Tuning a minibinder against a DUF4362 protein from Polyangium

The target is a DUF4362 domain-containing protein from Polyangium, and the sequence used here may be just one domain of it. The binder is a 74-residue miniprotein.

Target sequence: MPSEENGASSCGRETNVHGTGYDAAARACLWDAWLNGSTAGLMITMHTVEGDPISYMMRVRPGPIVDVTEDSRDRFGSPGVTRTTCKTLEKRAGSGDRFGFVLRGCDGRASEIVIP

Starting binder: MIRLYVRPPEKFSKEDLAIYEHNSFILFRVGATLEIDKETGQPYFKMEKNEKNIERVKLIKERFPEVFSEIIIE

This is the structural model for those sequences.
């Protein structure tokens, strides 16, 4: 059986600078864990045009449930750490074979979180 | 008010689309809304006129002119 399924704790980290650094395997790892009802985590860090990082640490787990911790250093926005639990994870089609995520049914201020 | 216009997206490369998506994400975080110009059909981001937003949209257009076309400041 494939040993490439990474169900131990983490699907890795993606650092995405305006599209550069997209990690298809890491994103597929998280998605597959969601579909299988497994536990896995993925961190995606994006950058503002000013170079400030915004990190999303996503963790899917049986329920199924997806937890997300946002750590924003966006000097022009609202920097801080926010923790949210959401009921569903969905794929969001991007260009070509790329995909992002939409988290829905969230218990925070926003009912959904989009990660491009 | 600030409007940041988007070039026609049917001509976007994969890289252009990723740039659009990531900067849309950033703009929405600070309260921008995406609207359609009723006369031209062109999409634009509408946001509050303040120094931070002006600086941000100028940087976005300067860095990604292949995606963002025009800034109109009330």
């Amino acid at each position: 059986m494939p040993s490439e399924e990474n169900g131990a704790s983490s699907c890795g980290r993606e650092t995405n600078v305006h599209g550069t650094g997209y990690d298809a395997a890491a994103r597929a790892c998280l998605w597959d864990a969601w579909l299988n009802g497994s536990t896995a985590g993925l961190m995606i860090t994006m950058h503002t045009v000013e170079g400030d990082p915004i990190s999303y640490m996503m963790r899917v787990r049986p329920g199924p449930i997806v937890d997300v911790t946002e750590d924003s250093r966006d000097r022009f926005g609202s920097p801080g750490v926010t923790r949210t639990t959401c009921k569903t994870l969905e794929k969001r089609a991007g260009s070509g074979d790329r995909f992002g995520f939409v988290l829905r049914g969230c218990d925070g201020r926003a009912s959904e979180i989009v990660i491009p | 008010m600030i409007r940041l216009y988007v070039r026609p997206p049917e001509k976007f490369s994969k890289e252009d689309l990723a740039i659009y998506e990531h900067n849309s994400f950033i703009l929405f975080r600070v309260g921008a809304t995406l609207e359609i110009d009723k006369e031209t059909g062109q999409p634009y981001f509408k946001m509050e006129k303040n120094e931070k937003n002006i600086e941000r949209v100028k940087l976005i257009k300067e860095r990604f002119p292949e995606v963002f076309s025009e800034i109109i400041i009330e």

The target's site includes the strand residues Met46, Thr48, Ile54 and Tyr56 and the loop residues His18, Val49, Glu50, Asp74 and Phe76. The binder meets it mainly with two helices. All structures and changes in binding here are predictions, not measurements. Each step mutates the incumbent, the best binder so far, and is judged against it.

Problem 1. On the binder's second helix, Val57 has no stable contact with the target, while Ile60 rests against the target's Val49. Is the V57T, I60L variant predicted to bind worse than the starting design?

Solution. No, it is predicted to bind better, and it becomes the incumbent. Leu60 keeps the Val49 contact and Thr57 stays out of the interface. The binder's His22 and Asn23 gain hydrogen bonds to the target's His47 backbone and His18 respectively, while Arg29 loses one to the target's Ser72. Leucine may suit the helix better than isoleucine, but neither mutation is tested alone.

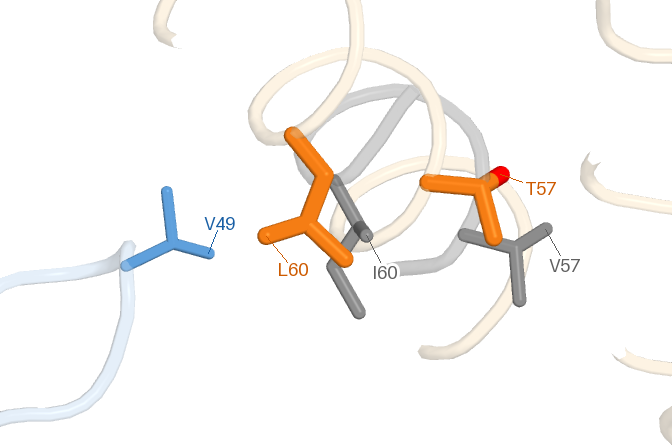
I60L and V57T with the target's Val49; in close-ups, old side chains are gray, new ones orange and target residues blue. These views use one predicted model apiece and draw its polar contacts as dashes; a bond that most other predictions lack is treated as absent in the text.

Problem 2. Glu21, on the first helix, touches the target's Gly94 and Ser95 and hydrogen-bonds to the Ser95 backbone. Is E21V a good or a bad idea for binding?

Solution. Neither: predicted binding holds steady, and the incumbent stays. Val21 gives up those contacts and only grazes the target's Pro116, so the hydrogen bond seems to be worth little.

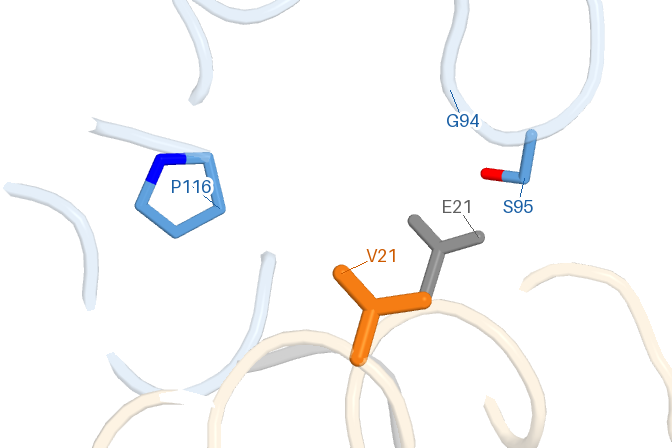
E21V with the target's Gly94, Ser95 and Pro116.

Problem 3. Leu59, on the second helix, lies against the target's Val49 and Glu50. What does L59K do to binding?

Solution. It enhances predicted binding and is carried forward. Lys59 touches the same residues. Its carbon chain can stand in for leucine, and its positive charge may suit the acidic Glu50, although no salt bridge appears. The binder's His22 and Phe25 also pick up contacts with the target's Asn16 and Val114.

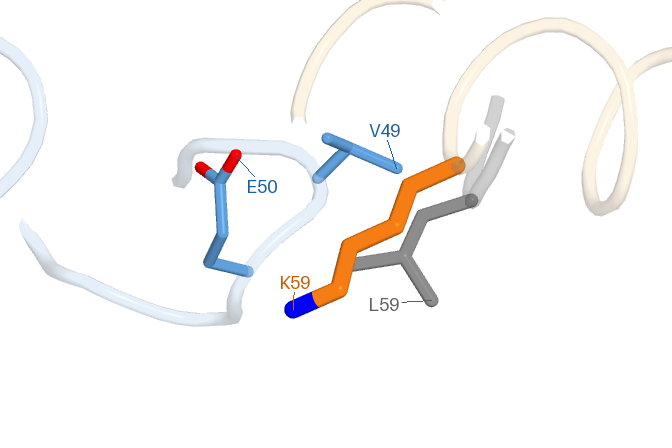
L59K with the target's Val49 and Glu50.

Problem 4. In this incumbent, Glu21 touches the target's Gly94 and still bonds to the Ser95 backbone. What happens to binding if E21V is introduced now?

Solution. Predicted binding stays put, and the mutation is dropped. Val21 again just brushes the target's Pro116. The Asn16 and Val114 contacts from step 3 vanish, which suggests they matter little.

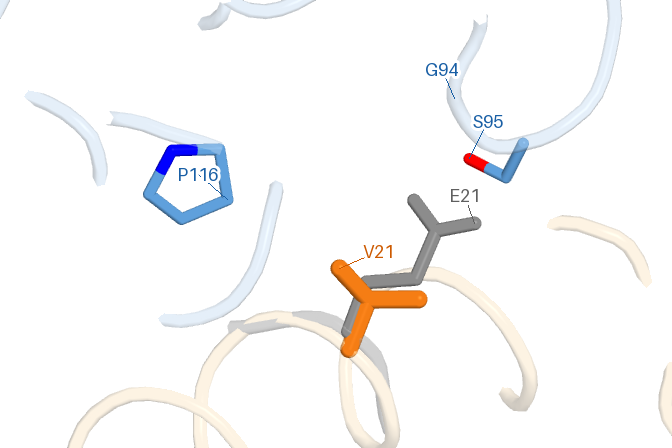
E21V beside the target's Gly94, Ser95 and Pro116.

Problem 5. Ile26, on the first helix, sits against the target's Thr48. Is the I26F variant predicted to bind worse than the incumbent?

Solution. Yes, it is predicted to be worse and is rejected. Phe26 reaches the target's Met46, His47, Thr48 and Ile54, but the binder's Arg29 loses touch with Ile54. The ring probably crowds a space that isoleucine fits, so more contact need not mean a better fit.

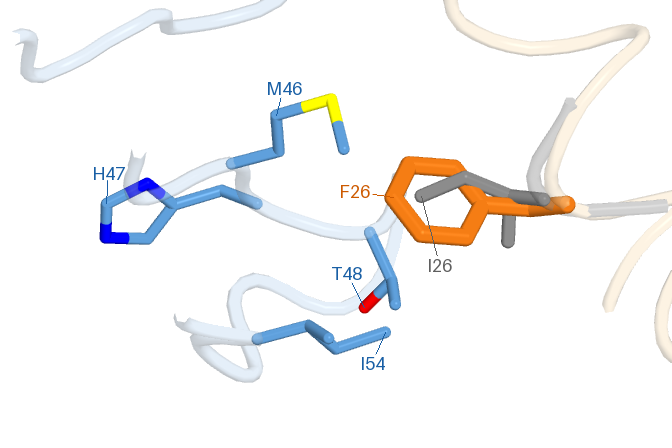
I26F with the target's Met46, His47, Thr48 and Ile54.

Problem 6. Lys59 touches the target's Val49 and Glu50, and Leu60 touches Val49. Is K59R with L60G a good or a bad idea?

Solution. A bad idea: predicted binding drops sharply, and the incumbent stays. Arg59 keeps lysine's contacts, whereas Gly60 hardly reaches Val49. Glycine is the likelier cause, since it removes a hydrophobic side chain and tends to destabilize helices, though the mutations are not separated.

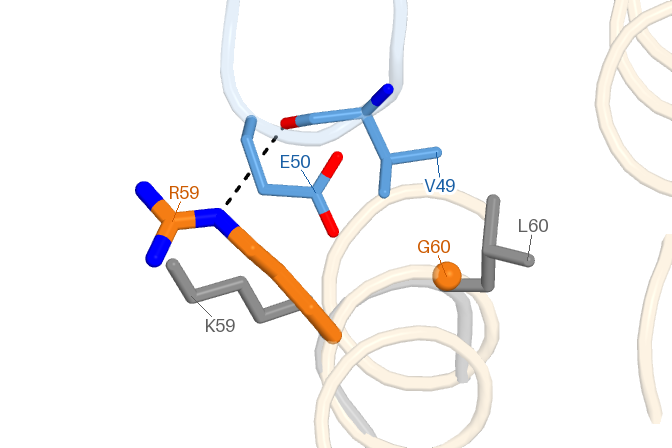
K59R and L60G with the target's Val49 and Glu50.

Problem 7. Leu17, on the first helix, leans on the target's Ser95. What does L17Q do to binding?

Solution. It leaves predicted binding unchanged and is not kept. Gln17 makes the same contact, so resting against this small polar residue apparently needs no hydrophobic side chain.

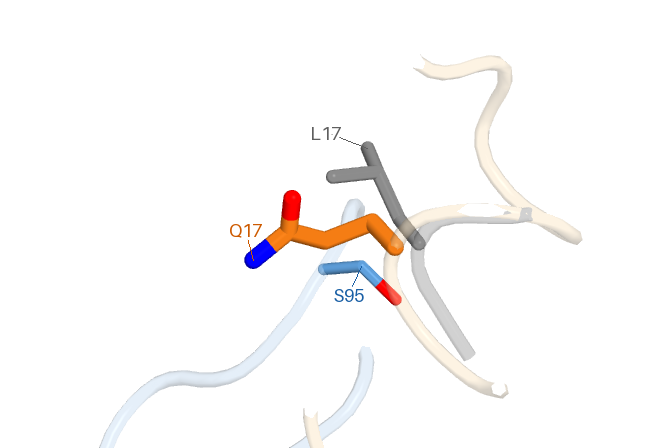
L17Q with the target's Ser95.

Problem 8. On the first helix, Asn23 hydrogen-bonds to the target's His18, and Phe28 has no lasting target contact. Suppose N23H and F28E are introduced: what happens to binding?

Solution. Predicted binding increases, giving a new incumbent. His23 retains the hydrogen bond and also lies against the target's Thr48 and Val49, while the binder's Ala18 and His22 gain contacts with the target's Gly19. Glu28 remains outside the interface. A ring that both bonds and fills space is a plausible explanation, but F28E may contribute too.

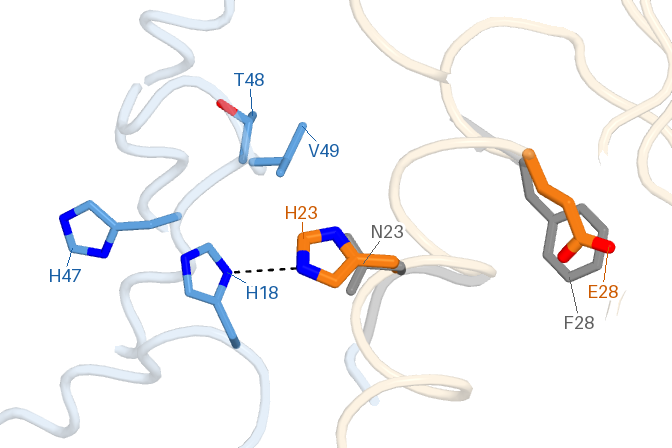
N23H and F28E with the target's His18, His47, Thr48 and Val49.

Problem 9. Leu60 touches the target's Val49, and Phe64, in a binder loop, touches the target's His18. Is the L60S, F64L variant predicted to bind worse than the incumbent?

Solution. Yes, it is predicted to be far worse and is discarded. Ser60 and Leu64 only skim Val49, and position 64 loses His18. As in step 6, a small residue at 60 accompanies a large loss, suggesting that Val49 needs hydrophobic cover. Losing the Phe64 ring could also be responsible.

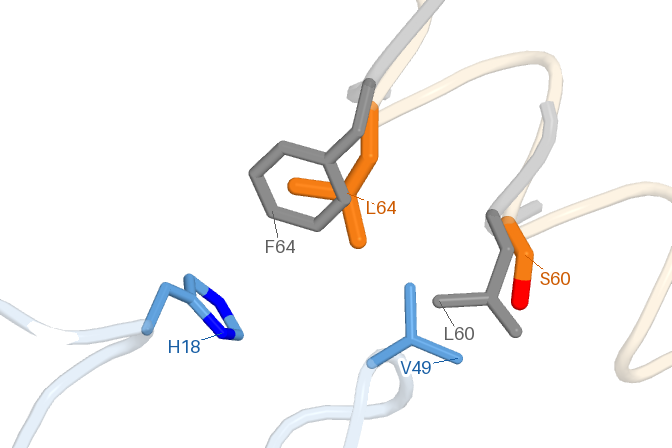
F64L and L60S with the target's His18 and Val49.

Problem 10. Pro9, in a binder loop, has no stable target contact, and Val30, on the first helix, grazes the target's Asp74 and Gly77. Is P9L with V30I a good or a bad idea?

Solution. Neither, really: predicted binding holds steady, and the incumbent stays. Leu9 makes no lasting contact, and Ile30 adds only a faint touch on the target's Phe76, probably too little to matter.

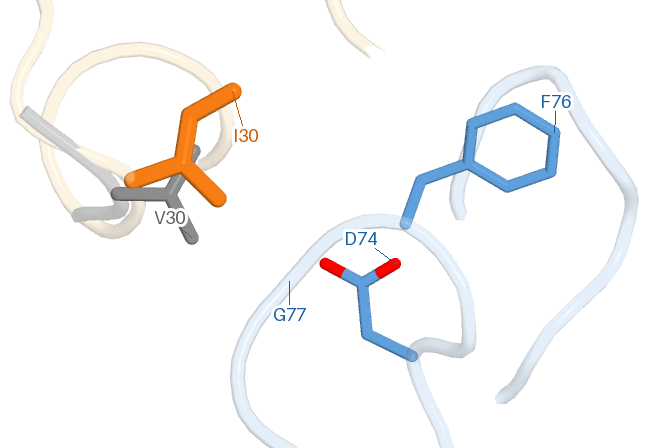
V30I with the target's Asp74, Phe76 and Gly77.

Problem 11. Gln42 and Glu74 lie on binder strands, with no consistent target contact. What do Q42L and E74Q do to binding?

Solution. They leave predicted binding unchanged and are not kept. The new side chains also miss the target, which probably explains the result.

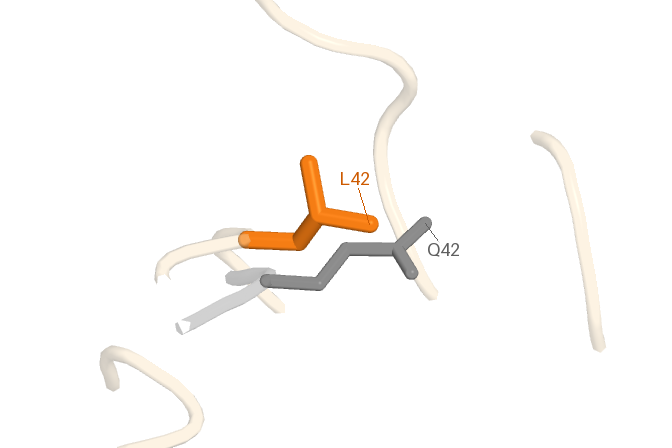
Q42L, with no target residue near enough to be drawn.

Problem 12. His23 bonds to the target's His18 and touches Thr48 and Val49. Arg56, on the second helix, forms salt bridges with the target's Glu50 and Asp74 and lies against Phe76. What happens to binding with H23A and R56T?

Solution. Predicted binding decreases greatly, and the variant is rejected. It cannot be placed reliably on the target, so its contacts are unknown. Shortening side chains on both helices may remove too much support, but the blame cannot be divided.

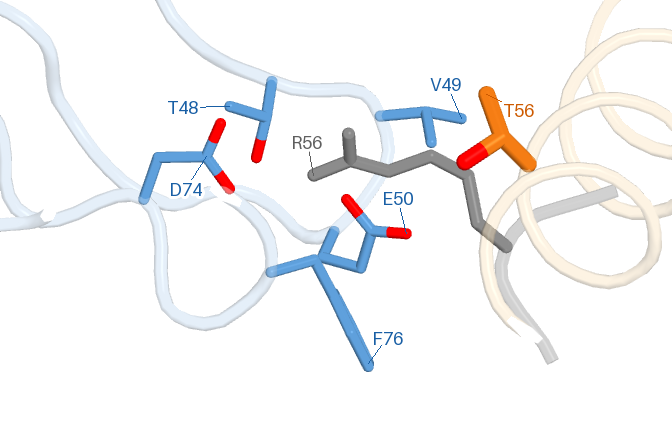
R56T with the target's Thr48, Val49, Glu50, Asp74 and Phe76.

Problem 13. Phe25, on the first helix, rests on the target's Met46, Tyr56 and Pro116. Is the F25G variant predicted to bind worse than the incumbent?

Solution. Yes, it is predicted to be worse, and Phe25 stays. Gly25 retains only a slight touch on Pro116. The binder's Ile26 now reaches Met46, but apparently cannot replace the ring on this hydrophobic patch. Glycine may also loosen the helix.

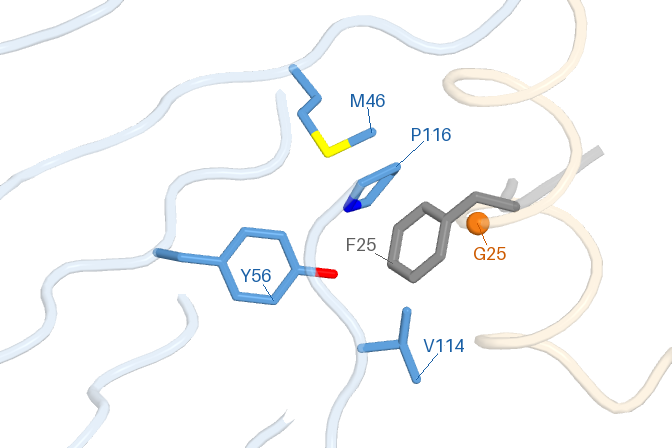
F25G with the target's Met46, Tyr56, Val114 and Pro116.

Problem 14. His22 touches the target's Asn16, His18, Gly19 and Met46 and bonds to the backbone of Gly19 and His47. Ile26 touches the target's Thr48. Is H22Q with I26Y a good or a bad idea?

Solution. A bad idea: predicted binding falls steeply, and the incumbent stays. Gln22 bonds instead to Asn16 and the His18 backbone, and Tyr26 barely meets Met46. The binder's Phe25 and Arg29 lose the target's Met46 and Ile54 respectively. A ring at 26 may again disturb the helix's seating, and losing histidine's contacts may add to the cost.

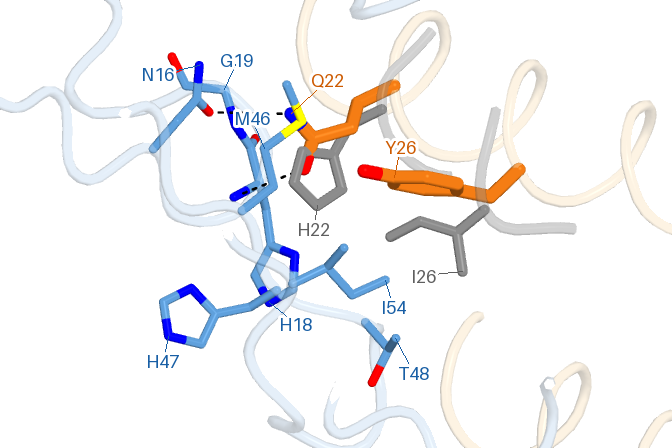
H22Q and I26Y with the target's Asn16, His18, Gly19, Met46, His47, Thr48 and Ile54.

Problem 15. Phe25 covers the target's Met46, Tyr56 and Pro116, and Glu55, on the second helix, touches the target's Phe76. What does F25G with E55K do to binding?

Solution. It impairs predicted binding and is dropped. Gly25 again leaves the patch largely bare, while Lys55 keeps the Phe76 contact. The outcome resembles F25G alone, so the charge reversal seems to offer no rescue.

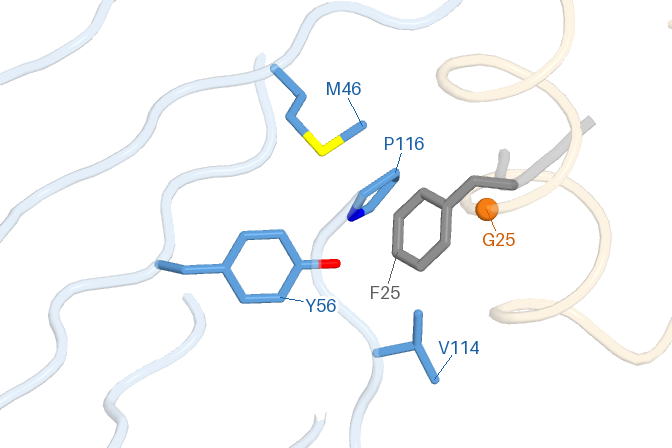
F25G beside the target's Met46, Tyr56, Val114 and Pro116.

Problem 16. Leu17 touches the target's Ser95, and Arg56 pairs with the target's Glu50 and Asp74 while touching Phe76. Suppose L17N and R56L are introduced: what happens to binding?

Solution. Predicted binding stays put, as does the incumbent. Asn17 scarcely reaches Ser95. Leu56 loses the salt bridges but keeps Phe76, and the binder's Lys59 now forms a salt bridge with Glu50, which may compensate. Arginine thus looks replaceable, so its lost charge alone is unlikely to explain step 12.

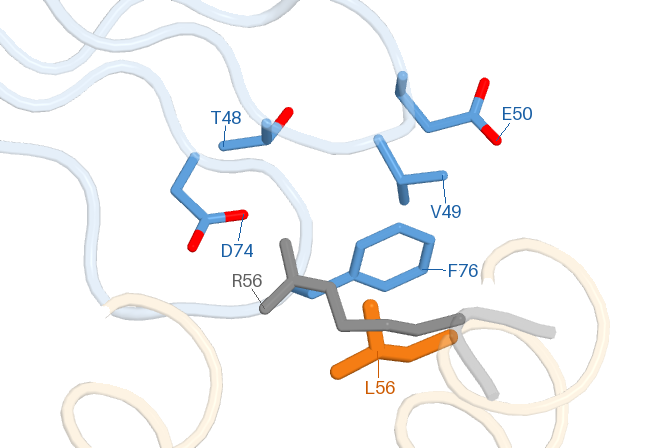
R56L with the target's Thr48, Val49, Glu50, Asp74 and Phe76.

The overall best is the step 8 design, carrying N23H, F28E, V57T, L59K and I60L. It is predicted to bind far better than the start, with a confidently modelled interface.

Final binder: MIRLYVRPPEKFSKEDLAIYEHHSFILERVGATLEIDKETGQPYFKMEKNEKNIERTKKLKERFPEVFSEIIIE

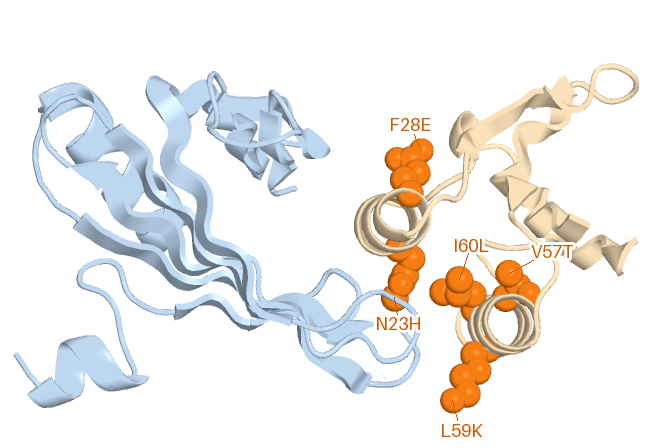
The final complex, with the target pale blue, the binder pale orange and side chains that differ from the start as orange spheres.

On the binder's first helix, the predictions favor phenylalanine at 25 over the target's Met46, Tyr56 and Pro116, and isoleucine at 26 against Thr48. They also favor histidines at 22 and 23 near the target's His18, though that evidence comes from paired mutations. The binder's Arg29 forms salt bridges with the target's Glu70 and Asp74 but is never mutated.

On the second helix, they favor leucine at 60 against the target's Val49 and lysine at 59 near Glu50, with Phe64 in the following loop against His18. Position 56 accepts arginine or leucine against the target's Phe76, while 17 and 21 look tolerant.

The predictions argue against glycine at 25, aromatic rings at 26 and, on paired evidence, tiny residues at 60 or shortening 23 and 56 together.